An arginine beside a cluster of aspartates marked the largely helical site studied here, on an ATP-binding protein from Actinomycetes. The binder was a 118-residue nanobody, numbered sequentially rather than by an antibody scheme. All structures and binding outcomes were computed, and none came from an assay.

Target: MTPQAAQAAVDSACRRLRLPTVRAVIDEAVKVAEREQLTSHGFLAELLLAECDDRDRRSTLRRVAAAGFPRQKWLGDFDF

Starting binder: QVQLVETGGGLVQAGGSLRLSCATSGFPIAFYTMGWYRQAPGKERELVASIAVTGSTEYADSVKGRFTISRDNAKNTISLEMNSLKPDDTAVYYCNIEGFTRGYGYNWGQGTQVTVSS

In silico complex, binder last:
């Protein structure tokens, strides 16, 4: 598989699997992985865990907004 | 070794501007939500701005519209542009990961002092 085909396949799979965080960061994440000399498992773990963390953050933001909490209170009260 | 080095603080008159910078090492920020915190004398450290891995930002109400957080993942740096500064913004400013994840978030830099005079 060529690098261009791999890049397109990752983009398409992220859309199908609903991985918007991976899709948004993948090109930059690859460069960071090369610079930091991450192992293949290390890179994949960091990437997938970033998706999990961002998904949880978005879910928390939606629940706080729906409950009517001020954003300043959310940033101070729920992150601790 | 995780290191966070904050720079760019100083003394400025009310209404003025400053730009803070945070150089990080020991972890790649590209995979983490990053934040700027501040701590005024006698107060607890508070998160004032955060920036997600996607670039999405959130701000405390007290700074919204005046502060802008940004990140440069290639340089492992985050920045805080502060405009329309008020005396109430006087604090030591710190950068860090937002929360604890994957063993990170425990280390703090020395911070950078921002003093806003009337």
């Amino acid at each position: 598989m060529t690098p261009q085909a791999a890049q397109a396949a990752v983009d398409s799979a992220c859309r199908r699997l609903r991985l918007p965080t991976v899709r948004a960061v993948i090109d930059e994440a690859v460069k960071v992985a090369e610079r930091e000399q991450l192992t293949s498992h290390g890179f994949l773990a960091e990437l997938l865990l970033a998706e999990c963390d961002d998904r949880d953050r978005r879910s928390t933001l939606r629940r706080v907004a729906a409950a009517g909490f001020p954003r300043q209170k959310w940033l101070g009260d729920f992150d601790f | 070794q995780v290191q966070l080095v904050e720079t760019g603080g100083g003394l400025v008159q009310a209404g003025g501007s400053l730009r803070l910078s945070c150089a990080t090492s020991g972890f790649p920020i590209a995979f983490y939500t990053m934040g700027w915190y501040r701590q005024a004398p006698g107060k607890e450290r508070e998160l004032v701005a955060s920036i997600a891995v996607t670039g999405s930002t959130e701000y405390a109400d007290s700074v919204k519209g005046r502060f802008t957080i940004s990140r440069d993942n290639a340089k492992n740096t985050i920045s805080l542009e502060m405009n329309s500064l008020k005396p109430d913004d006087t604090a030591v400013y710190y950068c860090n990961i937002e929360g604890f994840t994957r063993g990170y978030g425990y280390n703090w830099g020395q911070g950078t002092q921002v003093t806003v005079s009337s």

Each step changed the incumbent, the best design up to that point. Changed residues belong to the binder, and their contact partners to the target.

Step 1 made T33I in CDR1 and S50D in CDR2. Thr33 had rested against target Arg57, and Ser50 had hydrogen-bonded to it. When introduced into the binder, the pair improved predicted binding and was kept. Ile33 packed against both Asp53 and Arg57, while Asp50 formed a salt bridge with Arg57 and binder Glu98 lost its own. Flanking the arginine with a hydrocarbon side chain and a carboxylate probably suited its aliphatic stem and charged tip.

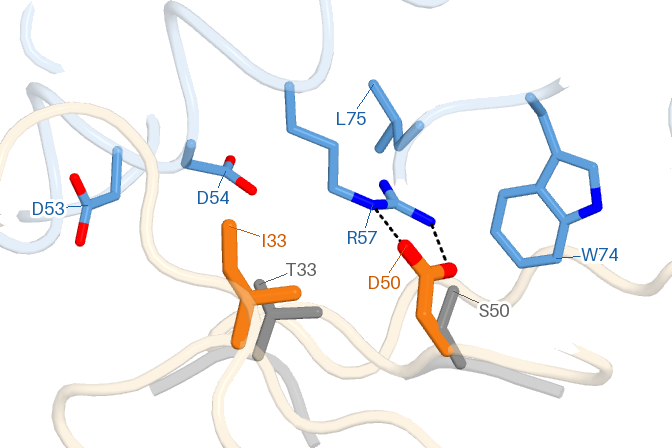
T33I and S50D near target Asp53 and Arg57, with old side chains in gray, new ones in orange and target residues in blue. Each close-up shows one of several predicted models, with close polar atoms joined by dashes; the text follows the consensus of the predictions, so the two can differ.

Step 2 revisited those contacts with I33V and D50Q. The pair appeared to impair modelled binding severely and was dropped. Val33 no longer reached target Asp53, and Gln50 offered Arg57 a hydrogen bond in place of the salt bridge. Either loss could have been responsible.

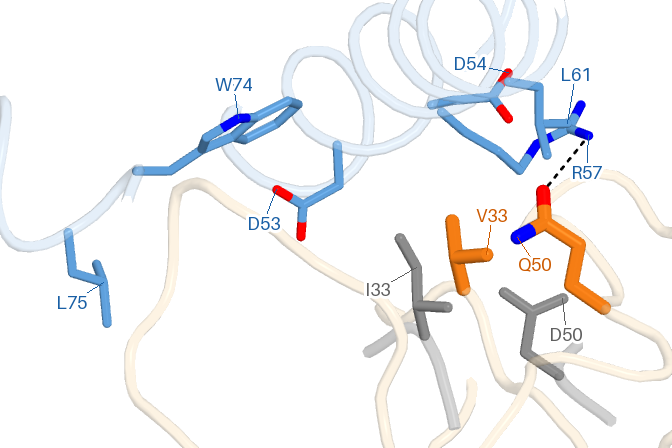
I33V and D50Q near target Asp53 and Arg57.

Step 3 made P28L in CDR1, where proline had lain against target Val32 and Glu36. With this change, predicted affinity climbed, and the variant became the incumbent. Leu28 exchanged Val32 for Leu38, a plausible hydrophobic partner, and kept Glu36. Binder Lys64 also moved away from the like charge of target Arg71, which may have helped.

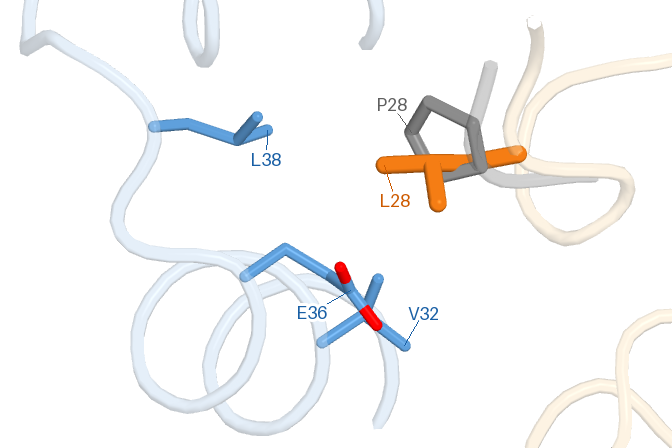
P28L near target Val32, Glu36 and Leu38.

Step 4 combined A30F, I33T and G99S. Ala30 had touched target Val32, Ile33 had covered Asp53 and Arg57, and Gly99 in CDR3 had grazed Leu75. Engineered into the incumbent, the trio left predicted binding about the same and was not adopted. In a shifted pose, Phe30 spread over Glu28, Ala29 and Val32, and Ser99 hydrogen-bonded to Asp53, but Thr33 scarcely reached Arg57. Gains and losses may have cancelled.

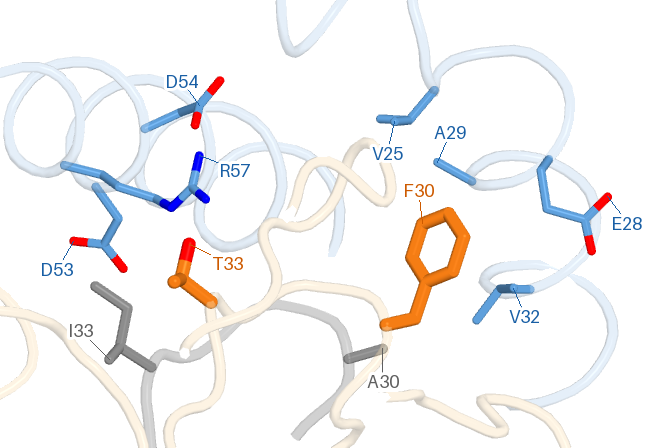
A30F and I33T near target Glu28, Ala29, Val32, Asp53 and Arg57.

Step 5 made F31I and T57W. Phe31 in CDR1 had nestled among target Ala29, Leu38, Phe43, Glu46 and Leu47, while binder Thr57 had only brushed target Arg57. Once introduced, the pair greatly impaired predicted binding and was discarded. Ile31 touched Val25, Ala29 and Glu46 but lost both leucines and Phe43, suggesting that it could not fill the hydrophobic pocket. Trp57 remained peripheral.

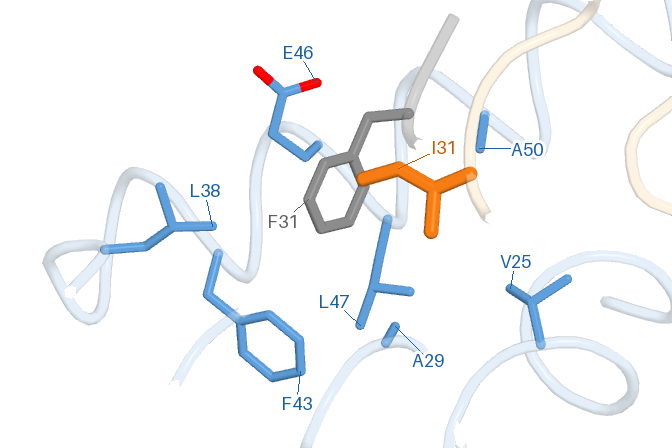
F31I near target Val25, Ala29, Leu38, Phe43, Glu46 and Leu47.

Step 6 paired L28I, at the contact with target Glu36 and Leu38, with I33K, at the contact with Asp53 and Arg57. The changes appeared to weaken modelled binding sharply and were rejected. Ile28 kept the same partners, but Lys33 hardly met Arg57 and the pose moved. A positive charge beside the arginine was the likelier cause.

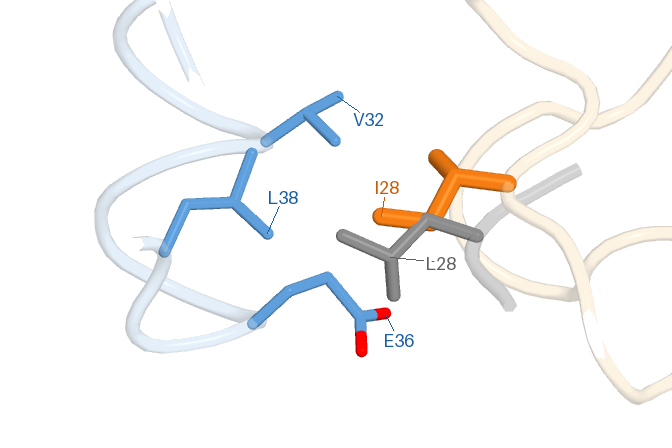
L28I near target Val32, Glu36 and Leu38.

Step 7 made Y59E and E98F. Tyr59 in CDR2 had skimmed target Arg71, and Glu98 in CDR3 had lain against Trp74 and Leu75. Where these changes were made, predicted affinity slipped, so the incumbent stood. Glu59 found no stable partner, and Phe98 met Arg57 and Arg62. The pose shifted and binder Phe100 left target Asp53 and Asp56, perhaps because the added ring disturbed CDR3.

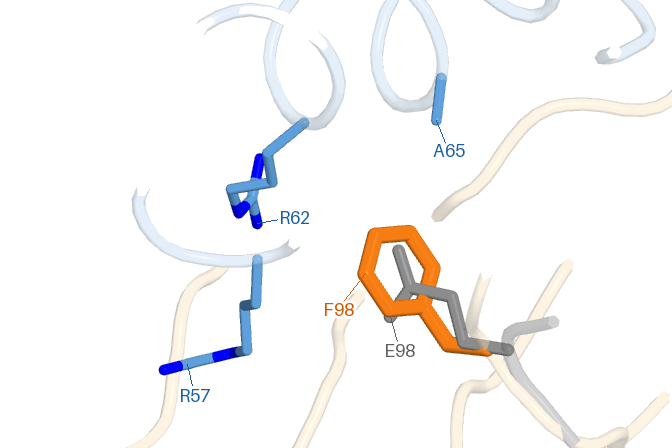
E98F near target Arg57, Arg62 and Ala65, with the old binder laid onto the new pose.

Step 8 combined A52E, E58K and R102H. In CDR2, Ala52 had touched target Arg57, and Glu58 had touched Leu61 and Arg71. Arg102 in CDR3 had formed salt bridges with Glu46 and Asp53 and leaned on Leu49. Built into the incumbent, the trio greatly loosened predicted binding and was dropped. Glu52 paired with Arg57 but sat near Asp54, Lys58 approached Arg57, and His102 kept Leu49 and a hydrogen bond to Asp53 but neither salt bridge. Repulsion and lost ion pairs probably both counted.

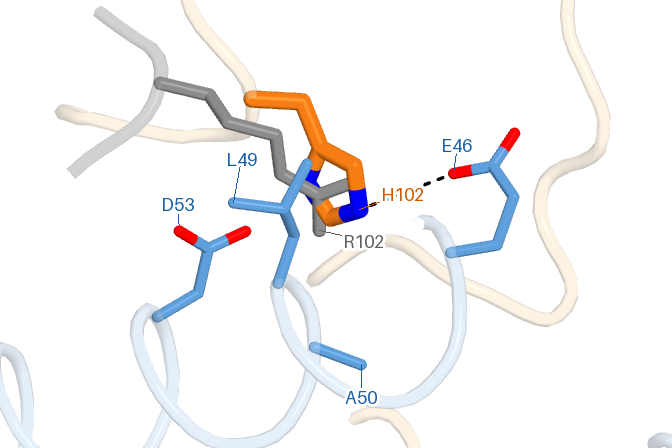
R102H near target Glu46, Leu49 and Asp53.

Step 9 made A30D, F31S and E98D. Ala30 had touched target Val32, Phe31 had occupied the pocket around Leu38, and Glu98 had rested on Trp74 and Leu75. When introduced, the changes severely impaired predicted binding and were discarded. No reliable binding geometry emerged, so contacts could not explain the result, although small polar residues would be expected to suit the hydrophobic patch poorly.

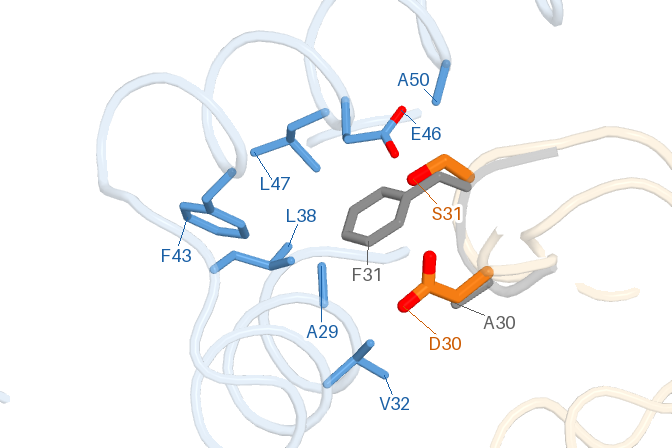
F31S and A30D near target Val32, Leu38, Phe43 and Leu47, with the variant laid onto the earlier design's pose.

Step 10 combined A30F, A52N and G99S. The old residues had touched target Val32, Arg57 and, faintly, Leu75, respectively. The trio appeared to improve modelled binding and was carried forward. In a shifted pose, Phe30 covered Val25, Glu28, Ala29 and Val32, Asn52 hydrogen-bonded to Asp54 while staying against Arg57, and Ser99 hydrogen-bonded to Asp53. Neutral donors plausibly suited this surface of mixed charge. Unlike step 4, this variant kept Ile33 and added Asn52, and either could account for the difference.

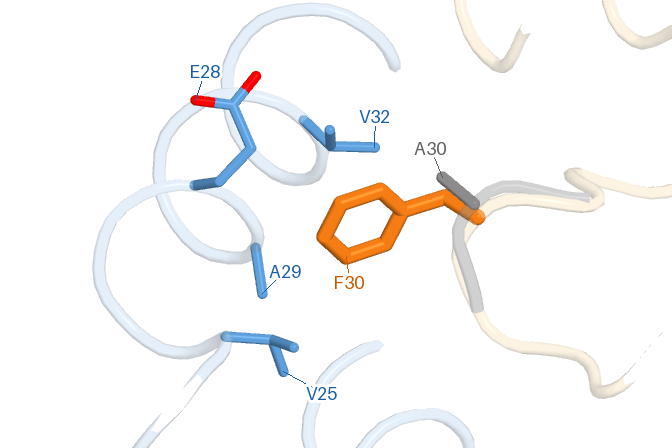
A30F near target Val25, Glu28, Ala29 and Val32, with the old binder laid onto the new pose.

Step 11 made F30T alone, replacing the ring that lay along the target helix from Val25 to Val32. With this change, predicted affinity fell, and Phe30 was retained. Thr30 touched only Glu28, suggesting that broad coverage of the nonpolar helix face mattered.

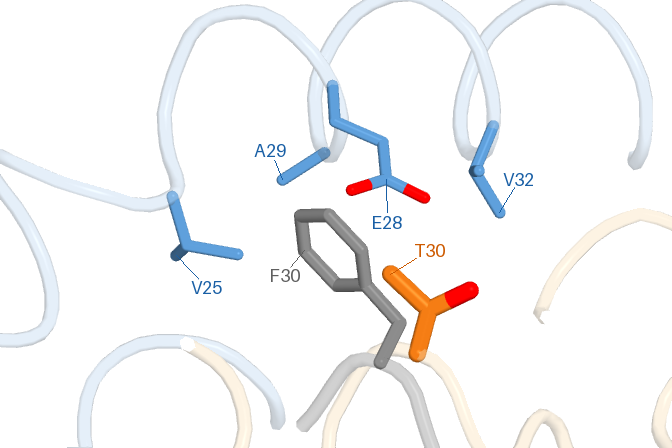
F30T near target Val25, Glu28, Ala29 and Val32.

Step 12 made N52K and R102I. Asn52 had engaged target Asp54 and Arg57, and Arg102 had bridged Glu46 and Asp53 beside Leu49. Engineered into the incumbent, the pair sharply loosened predicted binding and was rejected. Lys52 brought a positive charge against Arg57, and Ile102 kept only Leu49. As in step 8, poorer charge matching was the likely cause.

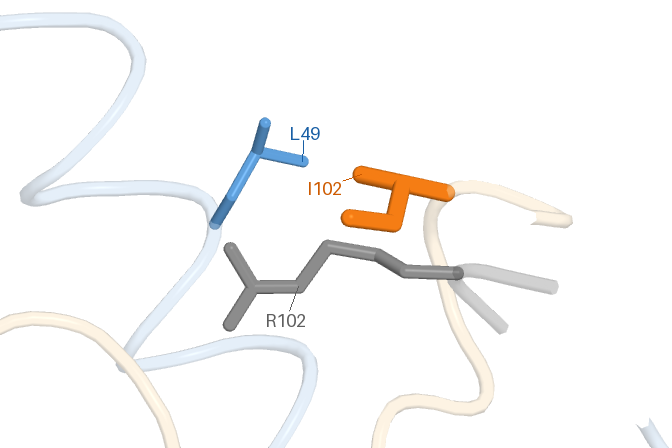
R102I near target Leu49, with the old binder laid onto the new pose.

Step 13 made S99L, where serine had hydrogen-bonded to target Asp53. When introduced, the change impaired predicted binding and was not kept. Leu99 reached Phe78 and Phe80, but the pose moved and binder Phe31 and Phe100 lost target Ala29 and Asp56, respectively. The new packing apparently did not repay these losses and the missing hydrogen bond.

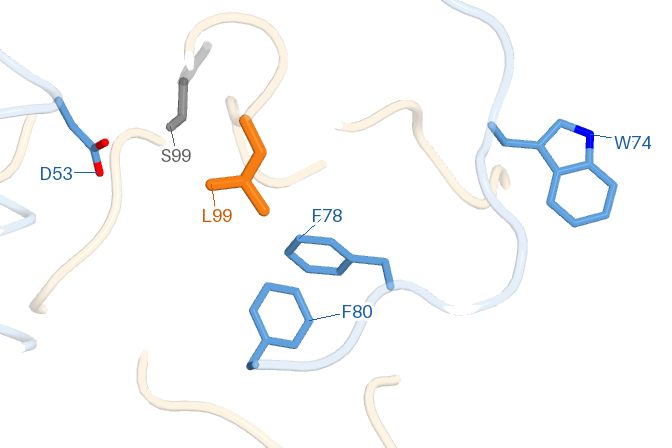
S99L near target Asp53, Phe78 and Phe80.

Step 14 combined F31L, F100L and G103E. Phe31 had contacted target Ala29, Leu38, Glu46 and Leu47, Phe100 had lain on Asp56 and Trp74, and Gly103 had no stable partner. The trio appeared to impair modelled binding greatly and was dropped. Leu31 touched only Val25 and Glu46, Leu100 left Trp74 for Leu61, Arg62 and Arg71, and Glu103 stayed unengaged. Losing either aromatic ring could have been costly.

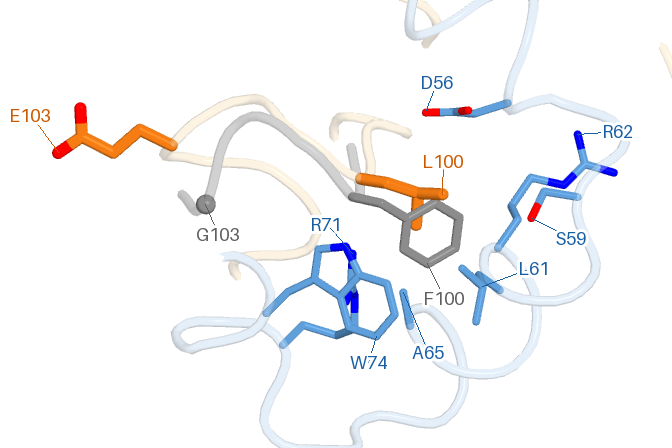
F100L and G103E near target Asp56, Leu61, Arg62, Arg71 and Trp74.

Step 15 made F30V, D50S and Y106D. Phe30 had covered the target helix, Asp50 had paired with Arg57, and Tyr106 in CDR3 had made no lasting contact. Where these changes were made, predicted affinity declined, and the incumbent stood. Val30 lost Val25, Ser50 made only a hydrogen bond to Arg57, and Asp106 found no partner. Reduced coverage and the missing salt bridge were both plausible causes.

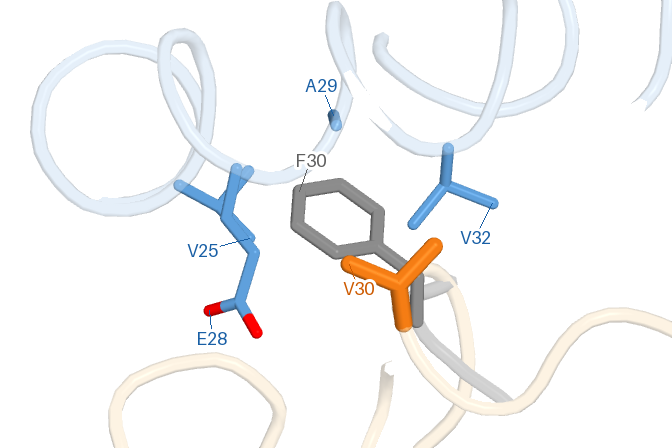
F30V near target Val25, Glu28, Ala29 and Val32, with the old binder laid onto the new pose.

Step 16 made L28R and V53D. Leu28 had rested on target Glu36 and Leu38, and Val53 in CDR2 had lightly touched Thr21, Val25 and Ala50. Built into the incumbent, the pair severely loosened predicted binding and was discarded. Arg28 gained a salt bridge with Glu36 but lost Leu38, and the binder's new Asp53 sat near target Asp54. Repulsion and lost packing probably outweighed the ion pair.

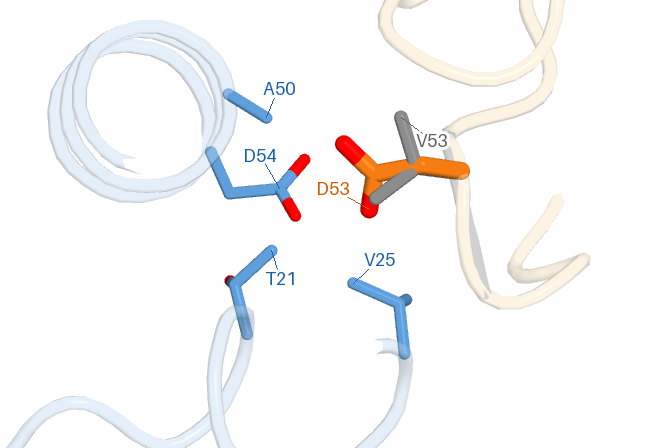
V53D near target Thr21, Val25, Ala50 and Asp54, with the old binder laid onto the new pose.

Step 17 made S56Q in CDR2, where serine had hydrogen-bonded to target Arg57 through both backbone and side chain. When introduced, the change had essentially no effect on predicted binding and was not adopted. Gln56 kept only the backbone bond, suggesting that the hydroxyl contributed little.

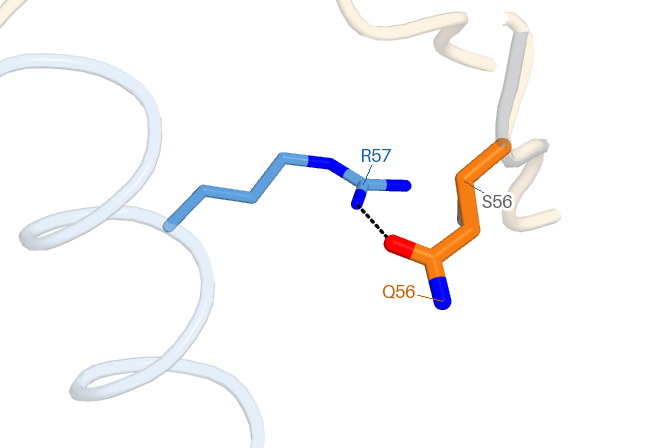
S56Q near target Arg57, with the old binder laid onto the new pose.

Step 18 made F31I and S99G. Phe31 had sat in the pocket lined by target Leu38 and Leu47, and Ser99 had bonded to Asp53. The pair appeared to weaken modelled binding greatly and was rejected. Ile31 touched only Val25 and Glu46, and Gly99 merely grazed Asp53. Since earlier incumbents had tolerated Gly99, the vacated pocket was the likelier cause.

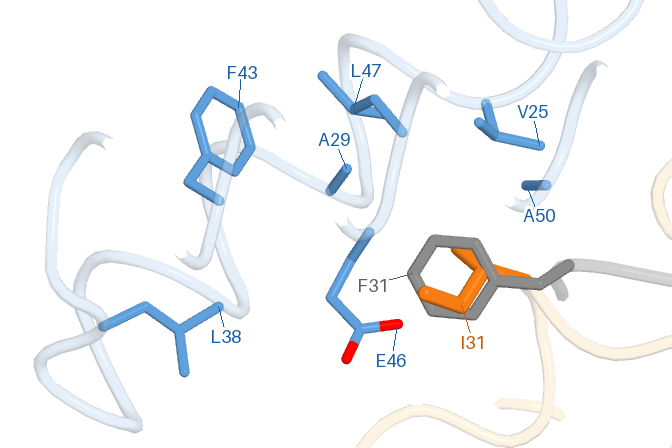
F31I near target Val25, Ala29, Leu38, Glu46 and Leu47.

The best design overall was that of step 10, carrying P28L, A30F, T33I, S50D, A52N and G99S. It had a confidently modelled interface and was predicted to bind far better than the starting nanobody.

Final binder: QVQLVETGGGLVQAGGSLRLSCATSGFLIFFYIMGWYRQAPGKERELVADINVTGSTEYADSVKGRFTISRDNAKNTISLEMNSLKPDDTAVYYCNIESFTRGYGYNWGQGTQVTVSS

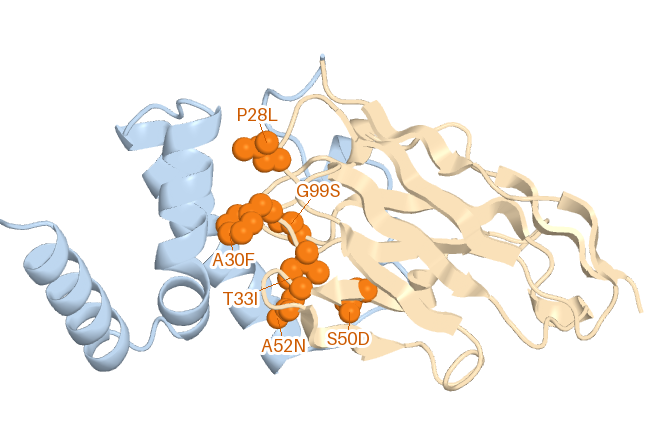
The final complex, with the target in pale blue, the binder in pale orange and side chains that differ from the start as orange spheres.

The predictions favored large hydrophobic side chains in CDR1: binder Leu28 against target Leu38, Phe30 along the helix from Val25 to Val32, and Phe31 in the pocket at Ala29, Leu38 and Leu47. Every variant lacking Phe31 fared far worse, although each carried other changes. Around target Arg57, they favored binder Ile33 for packing and Asp50 for charge pairing, with neutral donors at binder positions 52 and 99 for target Asp54 and Asp53. In CDR3, they favored keeping Phe100 against target Trp74 and Arg102 between Glu46 and Asp53, though neither was tested alone. They disfavored smaller residues at binder positions 30 and 31, leucine at position 99, lysines near target Arg57 and carboxylates near target Asp54.